The starting design was a 64-residue minibinder against glucose-6-phosphate 1-epimerase from flowering plants (Mesangiospermae). It laid two helices across a patch of target strands and loops, with a partly hydrophobic middle and charged edges. The structures here were all modeled rather than measured, so every effect on binding is a prediction.

Target sequence: MGHSAAVWDYRAATEITKDWNGADKIVLRSPRGASARVSLHGGQVTSWRNDQGEELLFTSSKAIFKPPKAVRGGIPICFPQFGNCRSLEQHGFARNKIWTIDENPPPLSPNDSHAKSFIDLLLKPSEEDLKCWPHSFEFRLRVSLAADGSLALISRIRNVNGKPFSFSFAYHTYLSVSDISEVRIEGLETLDYLDNLCQKERFTEQGDAITFESEVDRVYLSTPNVVAVLDHERKRTYVIRKDGLPDVVVWNPWEKKSKSMVDFGDDEYKQMLCVDGAVIEKPVTLKPGEEWTGRVELSVVASTLCSEQFDVQRGMVF

Starting binder: MDDRYLDYEEFFAELRRLRREFRGRVDREALREFAADLRERVLDGQRFTRADLRRLFEEFARRQ

In silico complex, binder last:
Amino acid sequence: MGHSAAVWDYRAATEITKDWNGADKIVLRSPRGASARVSLHGGQVTSWRNDQGEELLFTSSKAIFKPPKAVRGGIPICFPQFGNCRSLEQHGFARNKIWTIDENPPPLSPNDSHAKSFIDLLLKPSEEDLKCWPHSFEFRLRVSLAADGSLALISRIRNVNGKPFSFSFAYHTYLSVSDISEVRIEGLETLDYLDNLCQKERFTEQGDAITFESEVDRVYLSTPNVVAVLDHERKRTYVIRKDGLPDVVVWNPWEKKSKSMVDFGDDEYKQMLCVDGAVIEKPVTLKPGEEWTGRVELSVVASTLCSEQFDVQRGMVF
Amino acid sequence: MDDRYLDYEEFFAELRRLRREFRGRVDREALREFAADLRERVLDGQRFTRADLRRLFEEFARRQ
């Protein structure tokens, strides 16, 4: 290691431990001190922390860590459905399964930042899955943490069945916020949405930004690939970049719904917001041998920092 | 004031104000796409003053 440059070894920055129910948990670290934790239960990111050790995802203090139920928080993977449909569990079965580690993952592309920590996970259907959803698939998930602390999830779902199948998908992303009443979403203005509180009726967003005064459960359609969440009190901006995910689900349960959820604290809605990159309105259909890729990247920046104003304050020396 | 770079909160507030001011002067979809482009640019690190945004909106409107 020279004095001017450190060689980052991503293998040394990845640690495998056990969660409390015996499933493997992977810890990803960046050279600047950011970290993320991924449970093999559900392939679920359970923690994403910035370089100051602050937790960026929400997990309920009443979350139940008892298989087969998914943990209330982090980033559950919703596949092959979002919501309740047919005989499948709410939000599909992927978040309720134990995933396996891919011991021979594809290498990072040359364009990926050096010093990126990652883990690849695999999910294949069980016999029980095939009884209620009779479609053979291979689902490969890459979770990576970049040197700058950005977190990326890349899903690749391949049809290994002899017939076409269709699915819905979501990265059910629980962001930590200071106070939901001080949060807004930028980038969804003028778009249509389906309102799950109004029997999935279609409306057009009339606000210039999304703000929160009551329960919100909406699927925004054909969104831009970049959406920002501004937390005014914490002076924090989450940036959500996505590809292959045309929709964005915005959810906050508010007071009444929170009280009805056994795995959620009654007042915890004040400290969370779900903003999910998703495929909901038009499910993906894969012919035999076809593969779908869905990417989300999460990053965080200080809301009040512009580099030139920051440099003036840093430049004063006395 | 109009010559200093905006932080993210100031940028989004100014963008909302200008979108309201220019509503009806340009095609709705074109305005949305223009605003989305500016939003992506600031989130990618480009910096804007209030004067920059005013000038960009006026130029955009003239081309419509």

On the binder's first helix, Y8 rested against target V301 and S303, E9 hydrogen-bonded to target H232, and F12 lay on target E186 and L230. Binder R16, R19, R20 and R23 faced the target's acidic E186, E189 and D208. On the second helix, R39 paired with target E189, L43 touched target V239, and D44 paired with target R241. Below, residues numbered up to 64 belong to the binder and all higher numbers to the target.

The first variant was D7E/F12L/R16H. D7 had touched target T304, F12 had covered E186 and L230, and R16 had formed a salt bridge with E186 while lying against D208. Predicted affinity decreased sharply, and the binder could no longer be placed reliably. A smaller hydrophobe at 12 and a mostly neutral histidine at 16 may both have weakened the first helix's hold, but their effects could not be separated.

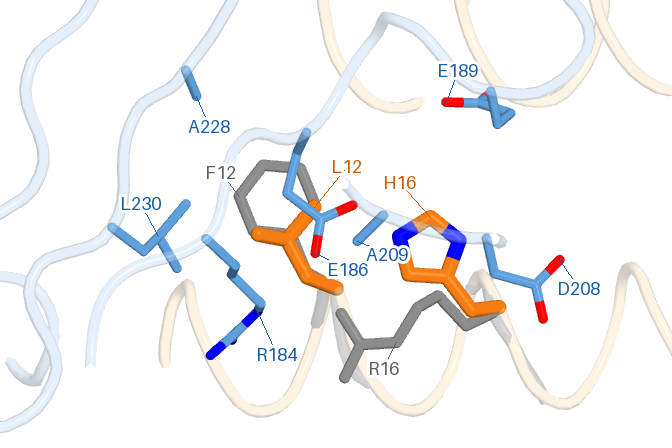
R16H and F12L laid onto the earlier design's pose near target E186, D208 and L230, with old side chains gray, new ones orange and target residues blue. Throughout, dashed lines are the polar contacts of just the one model drawn; the text counts only contacts that most of the models share.

R4Q/E9K/F12L changed R4, which had no lasting target contact, along with E9, the partner of target H232, and F12, the ring over L230. The modelled interface deteriorated badly, leaving no trustworthy pose. F12L was shared with the previous variant, which made it a suspect, though reversing the charge beside H232 could also have contributed.

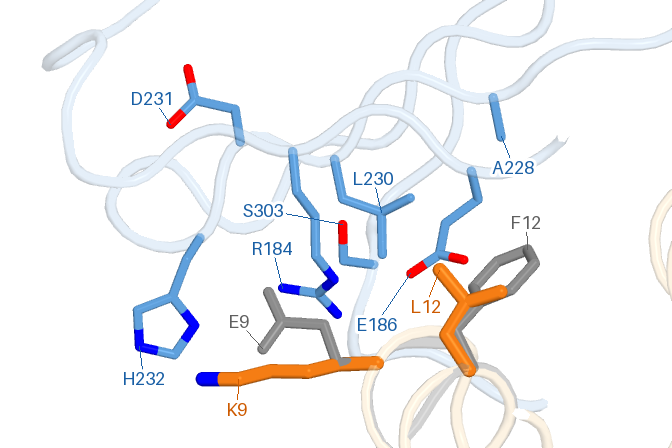
F12L and E9K laid onto the earlier design's pose, near target E186, L230 and H232.

R16M altered only the arginine that paired with target E186 and sat close to the like-charged R184. It was predicted to destabilize the complex greatly, and no definite binding mode emerged. Methionine keeps a long side chain but has no charge, so either this particular design depended on the salt bridge or a long greasy group suited the acidic surroundings poorly.

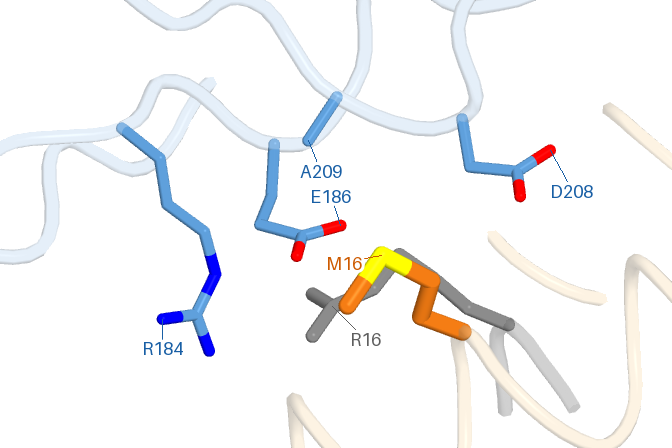
R16M beside target R184, E186 and D208.

Next came F12M/R20Q/R47Q. F12 had its contacts with E186 and L230, R20 formed a salt bridge with target D208, and R47, in a binder loop, only grazed target S307 and E308. The combination was computed to be highly unfavorable, and its placement was uncertain. Losing an aromatic ring and a charge pair together was a plausible cause, without any one swap standing out.

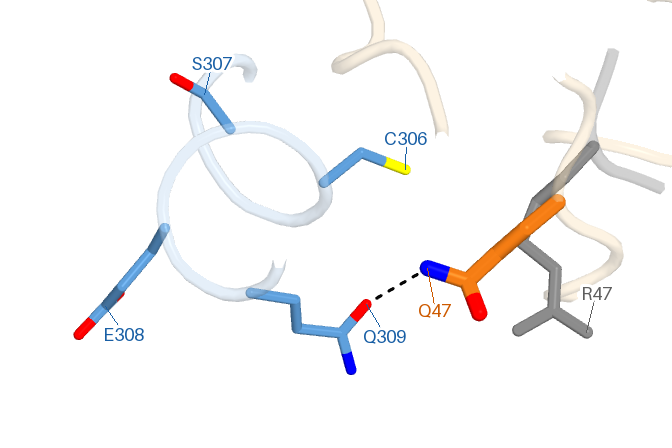
R47Q near target C306, S307, E308 and Q309.

R47L changed that same loop arginine alone, with its faint contact to S307 and E308. Predicted affinity decreased, though less severely, and again the pose was unreliable. Leucine may be a poor neighbor for these polar residues, but so light an original contact did not really explain the loss.

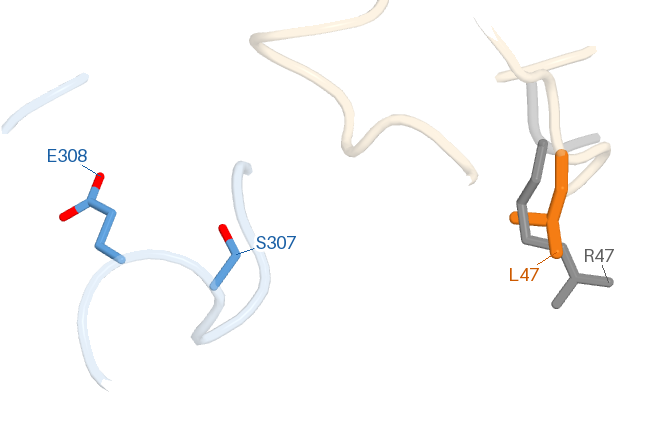
R47L next to target S307 and E308.

R20E reversed the charge of an arginine that leaned on target D208 and paired with it. This was expected to hurt a great deal, and the binder found no convincing position. The likely reason was electrostatic, since an attraction to D208 would become a repulsion between carboxylates.

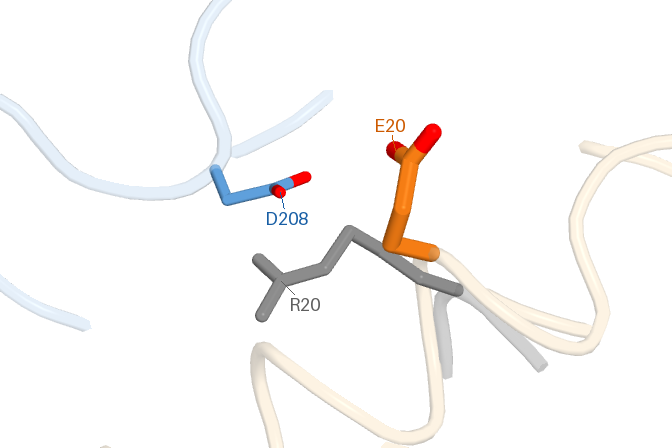
R20E opposite target D208.

On the second helix, R39H replaced an arginine that lay over target E186 and G187 and formed a salt bridge with E189. The modelled interface deteriorated severely, with no dependable arrangement of the chains. Histidine is shorter and usually uncharged, so it probably could not stand in as a partner for E189.

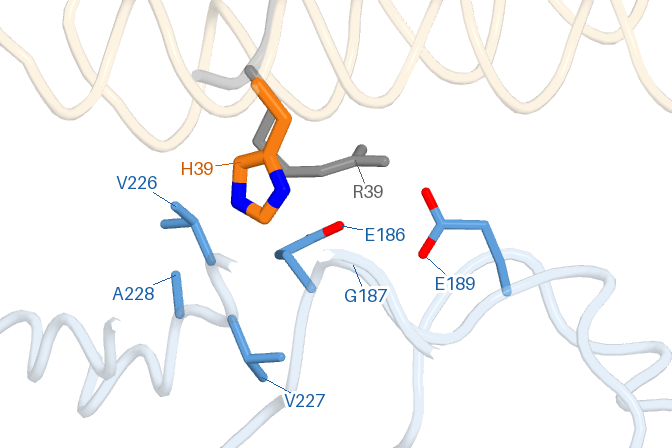
R39H near target E186, G187 and E189.

Y8V/E9F/L43F touched both helices. Y8 had rested on V301 and S303, with a backbone hydrogen bond to S303, and E9 had bonded to H232. L43 had contacted V239, with its backbone bonded to R241. Predicted affinity increased, and this variant became the running best.

The binder settled in a shifted pose. V8 met target T237, F9 spread over L230, D231, H232, K235 and R236, and F43 sat among V226, A228, V239 and V301. R19 gained a salt bridge to E186 and E40 gained one to R241, while R39 lifted off E186 and G187. The new rings probably buried more of the hydrophobic strand surface, but the gain belonged to the three swaps together.

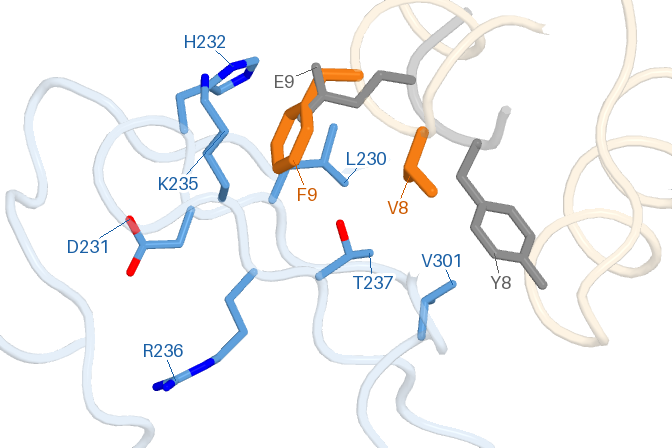
E9F and Y8V with target L230, H232, K235, T237 and V301.

On that new background, E40Y replaced the glutamate now paired with target R241. The swap was computed to be unfavorable and was not kept. Y40 leaned on V226 and the pose moved again, so that F43 lost V301 and R19 traded E186 for D208. The missing salt bridge may have mattered, although the rearrangement around a bulky ring could equally account for the loss.

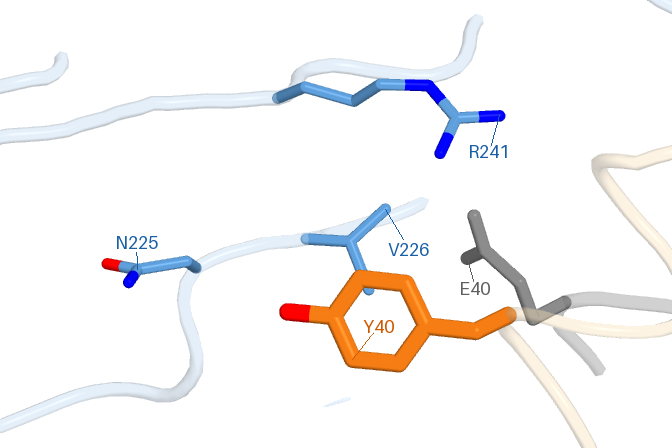
E40Y near target N225, V226 and R241.

F9Q/R39E/F43L replaced the ring lying across L230, H232 and their neighbors, the arginine paired with E189, and the ring among V226, A228, V239 and V301. It was predicted to destabilize the complex strongly, and no clear pose remained. Reduced hydrophobic coverage and an acid facing E189 were both reasonable explanations, and they may have added up.

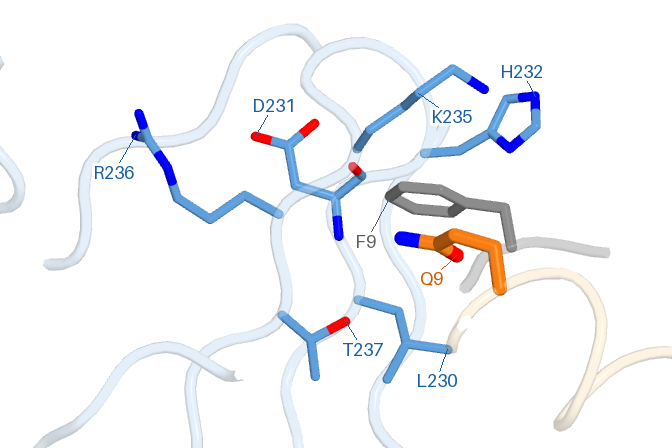
F9Q beside target L230, H232 and K235.

V42F enlarged a second-helix residue that had only brushed target V301. The modelled interface improved, and the swap was carried into the running best. F42 reached S307, in a short target helix, and the pose shifted. D7 regained T304 and V8 formed a backbone hydrogen bond with S303, while F9 gave up D231 and R236 and the E40 salt bridge to R241 disappeared. The ring seemed to fill space that valine could not reach, and the result suggested that the E40 pairing was dispensable in this pose.

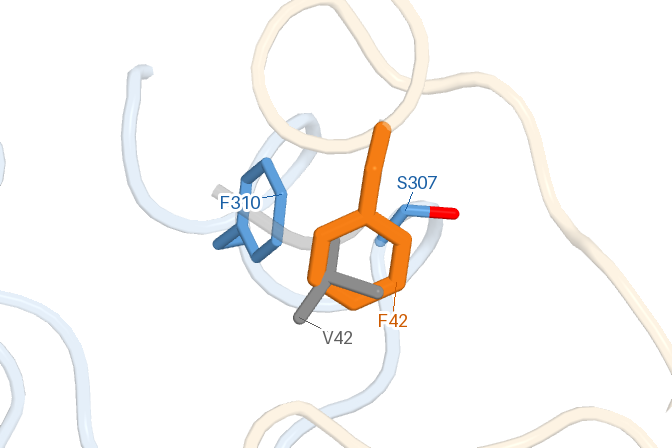
V42F next to target S307 and F310.

D2P/V8P/R47P introduced prolines at three sites. D2 had no persistent target contact, and V8 touched T237 and S303, with its backbone bond to the latter. R47 by now lay against S307 and E308, with a backbone hydrogen bond to S307 and a salt bridge to E308. Predicted affinity decreased, so the running best stayed as it was.

P8 touched T237 and V301 but lacked the bond to S303, and neither P2 nor P47 kept a steady hold on the target. D7 lost T304, F9 lost its own backbone bond to S303, and F43 lost F310. Proline has no amide hydrogen to donate, which could have disrupted the backbone pairing around position 8.

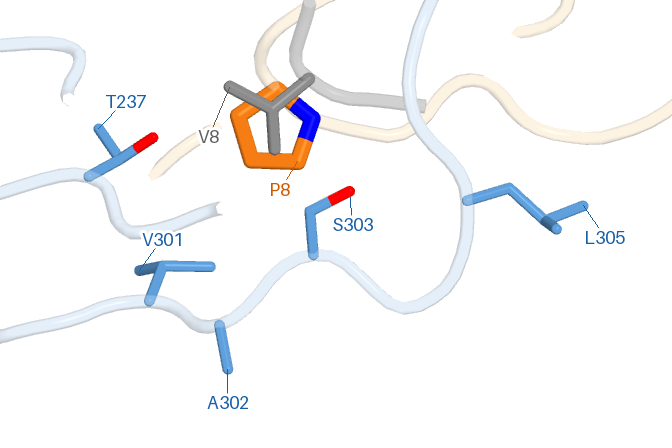
V8P near target T237, V301, S303 and L305.

R47P was then made alone, on the same arginine engaged with S307 and E308. It was predicted to stabilize the complex and joined the running best. P47 rested against E308 and R39 regained G187, although F9 lost its backbone bond to S303. These contacts did not explain a gain that came despite losing a salt bridge. Proline may have stiffened the loop in a useful shape, which leucine would not have done in the starting design. The result also pointed to D2P or V8P as the trouble in the preceding variant, with V8P likelier because it sat at the interface.

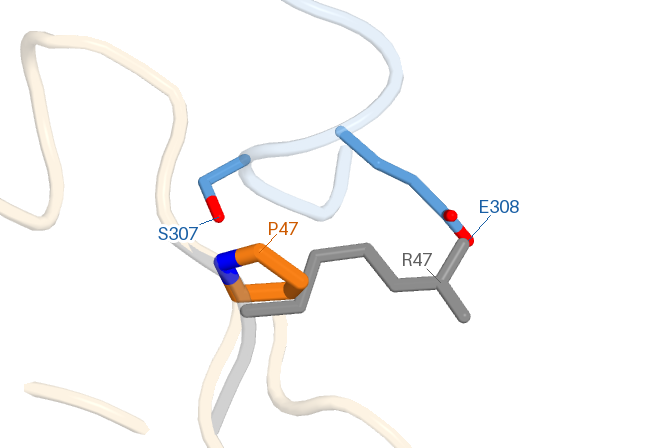
R47P beside target S307 and E308.

R16A trimmed the arginine that still paired with target E186 and touched D208. Predicted affinity was essentially unchanged, and the running best was retained. A16 stayed in contact with D208, the salt bridge went, and P47 slipped off E308. Compared with R16M, this suggested either that the remodelled interface no longer needed that charge or that a small side chain fitted better than methionine. The different backgrounds left both readings open.

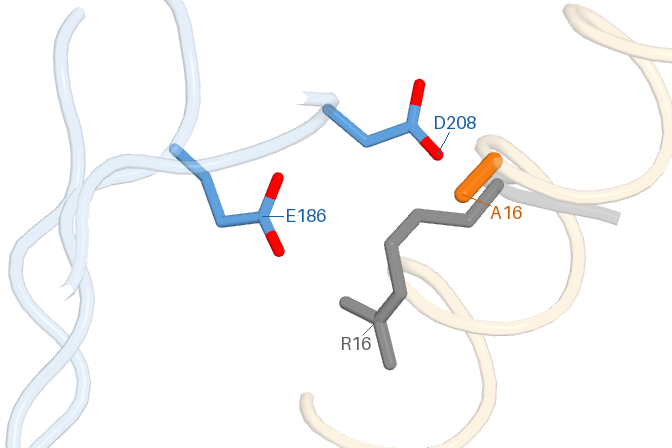
R16A near target E186 and D208.

The best design overall was Y8V/E9F/V42F/L43F/R47P, with a confidently modelled interface and a large increase in predicted affinity over the start.

Final binder: MDDRYLDVFEFFAELRRLRREFRGRVDREALREFAADLRERFFDGQPFTRADLRRLFEEFARRQ

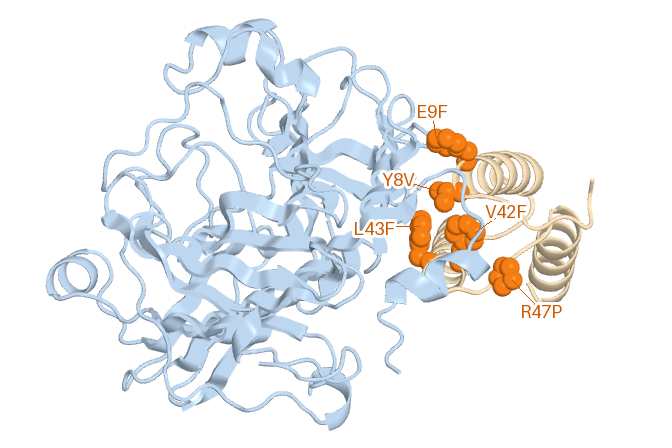
The whole final complex, with the target pale blue, the binder pale orange and the side chains that differ from the start as orange spheres.

For this target, the predictions favored an aromatic center. Binder F9 covered target L230, H232 and K235, F12 covered E186, A228 and L230, F43 met A228, T237, V239 and F310, and F42 lay against S307 and F310. Only F42 was isolated as a gain, but every variant that replaced F9, F12 or F43, always alongside other swaps, was computed to be much less favorable. Position 8 suited a compact hydrophobe whose backbone could bond to target S303 and L305, and the loop at 47 favored proline.

Around that center, the predictions favored arginines facing the acidic edge, especially R20 at target D208 and R39 at target E189, with R19 and R23 nearby and D44 opposite target R241. The charge at 16 appeared optional in the final design. They argued against acids facing D208 or E189, histidine at 39, tyrosine at 40 and probably proline at 8.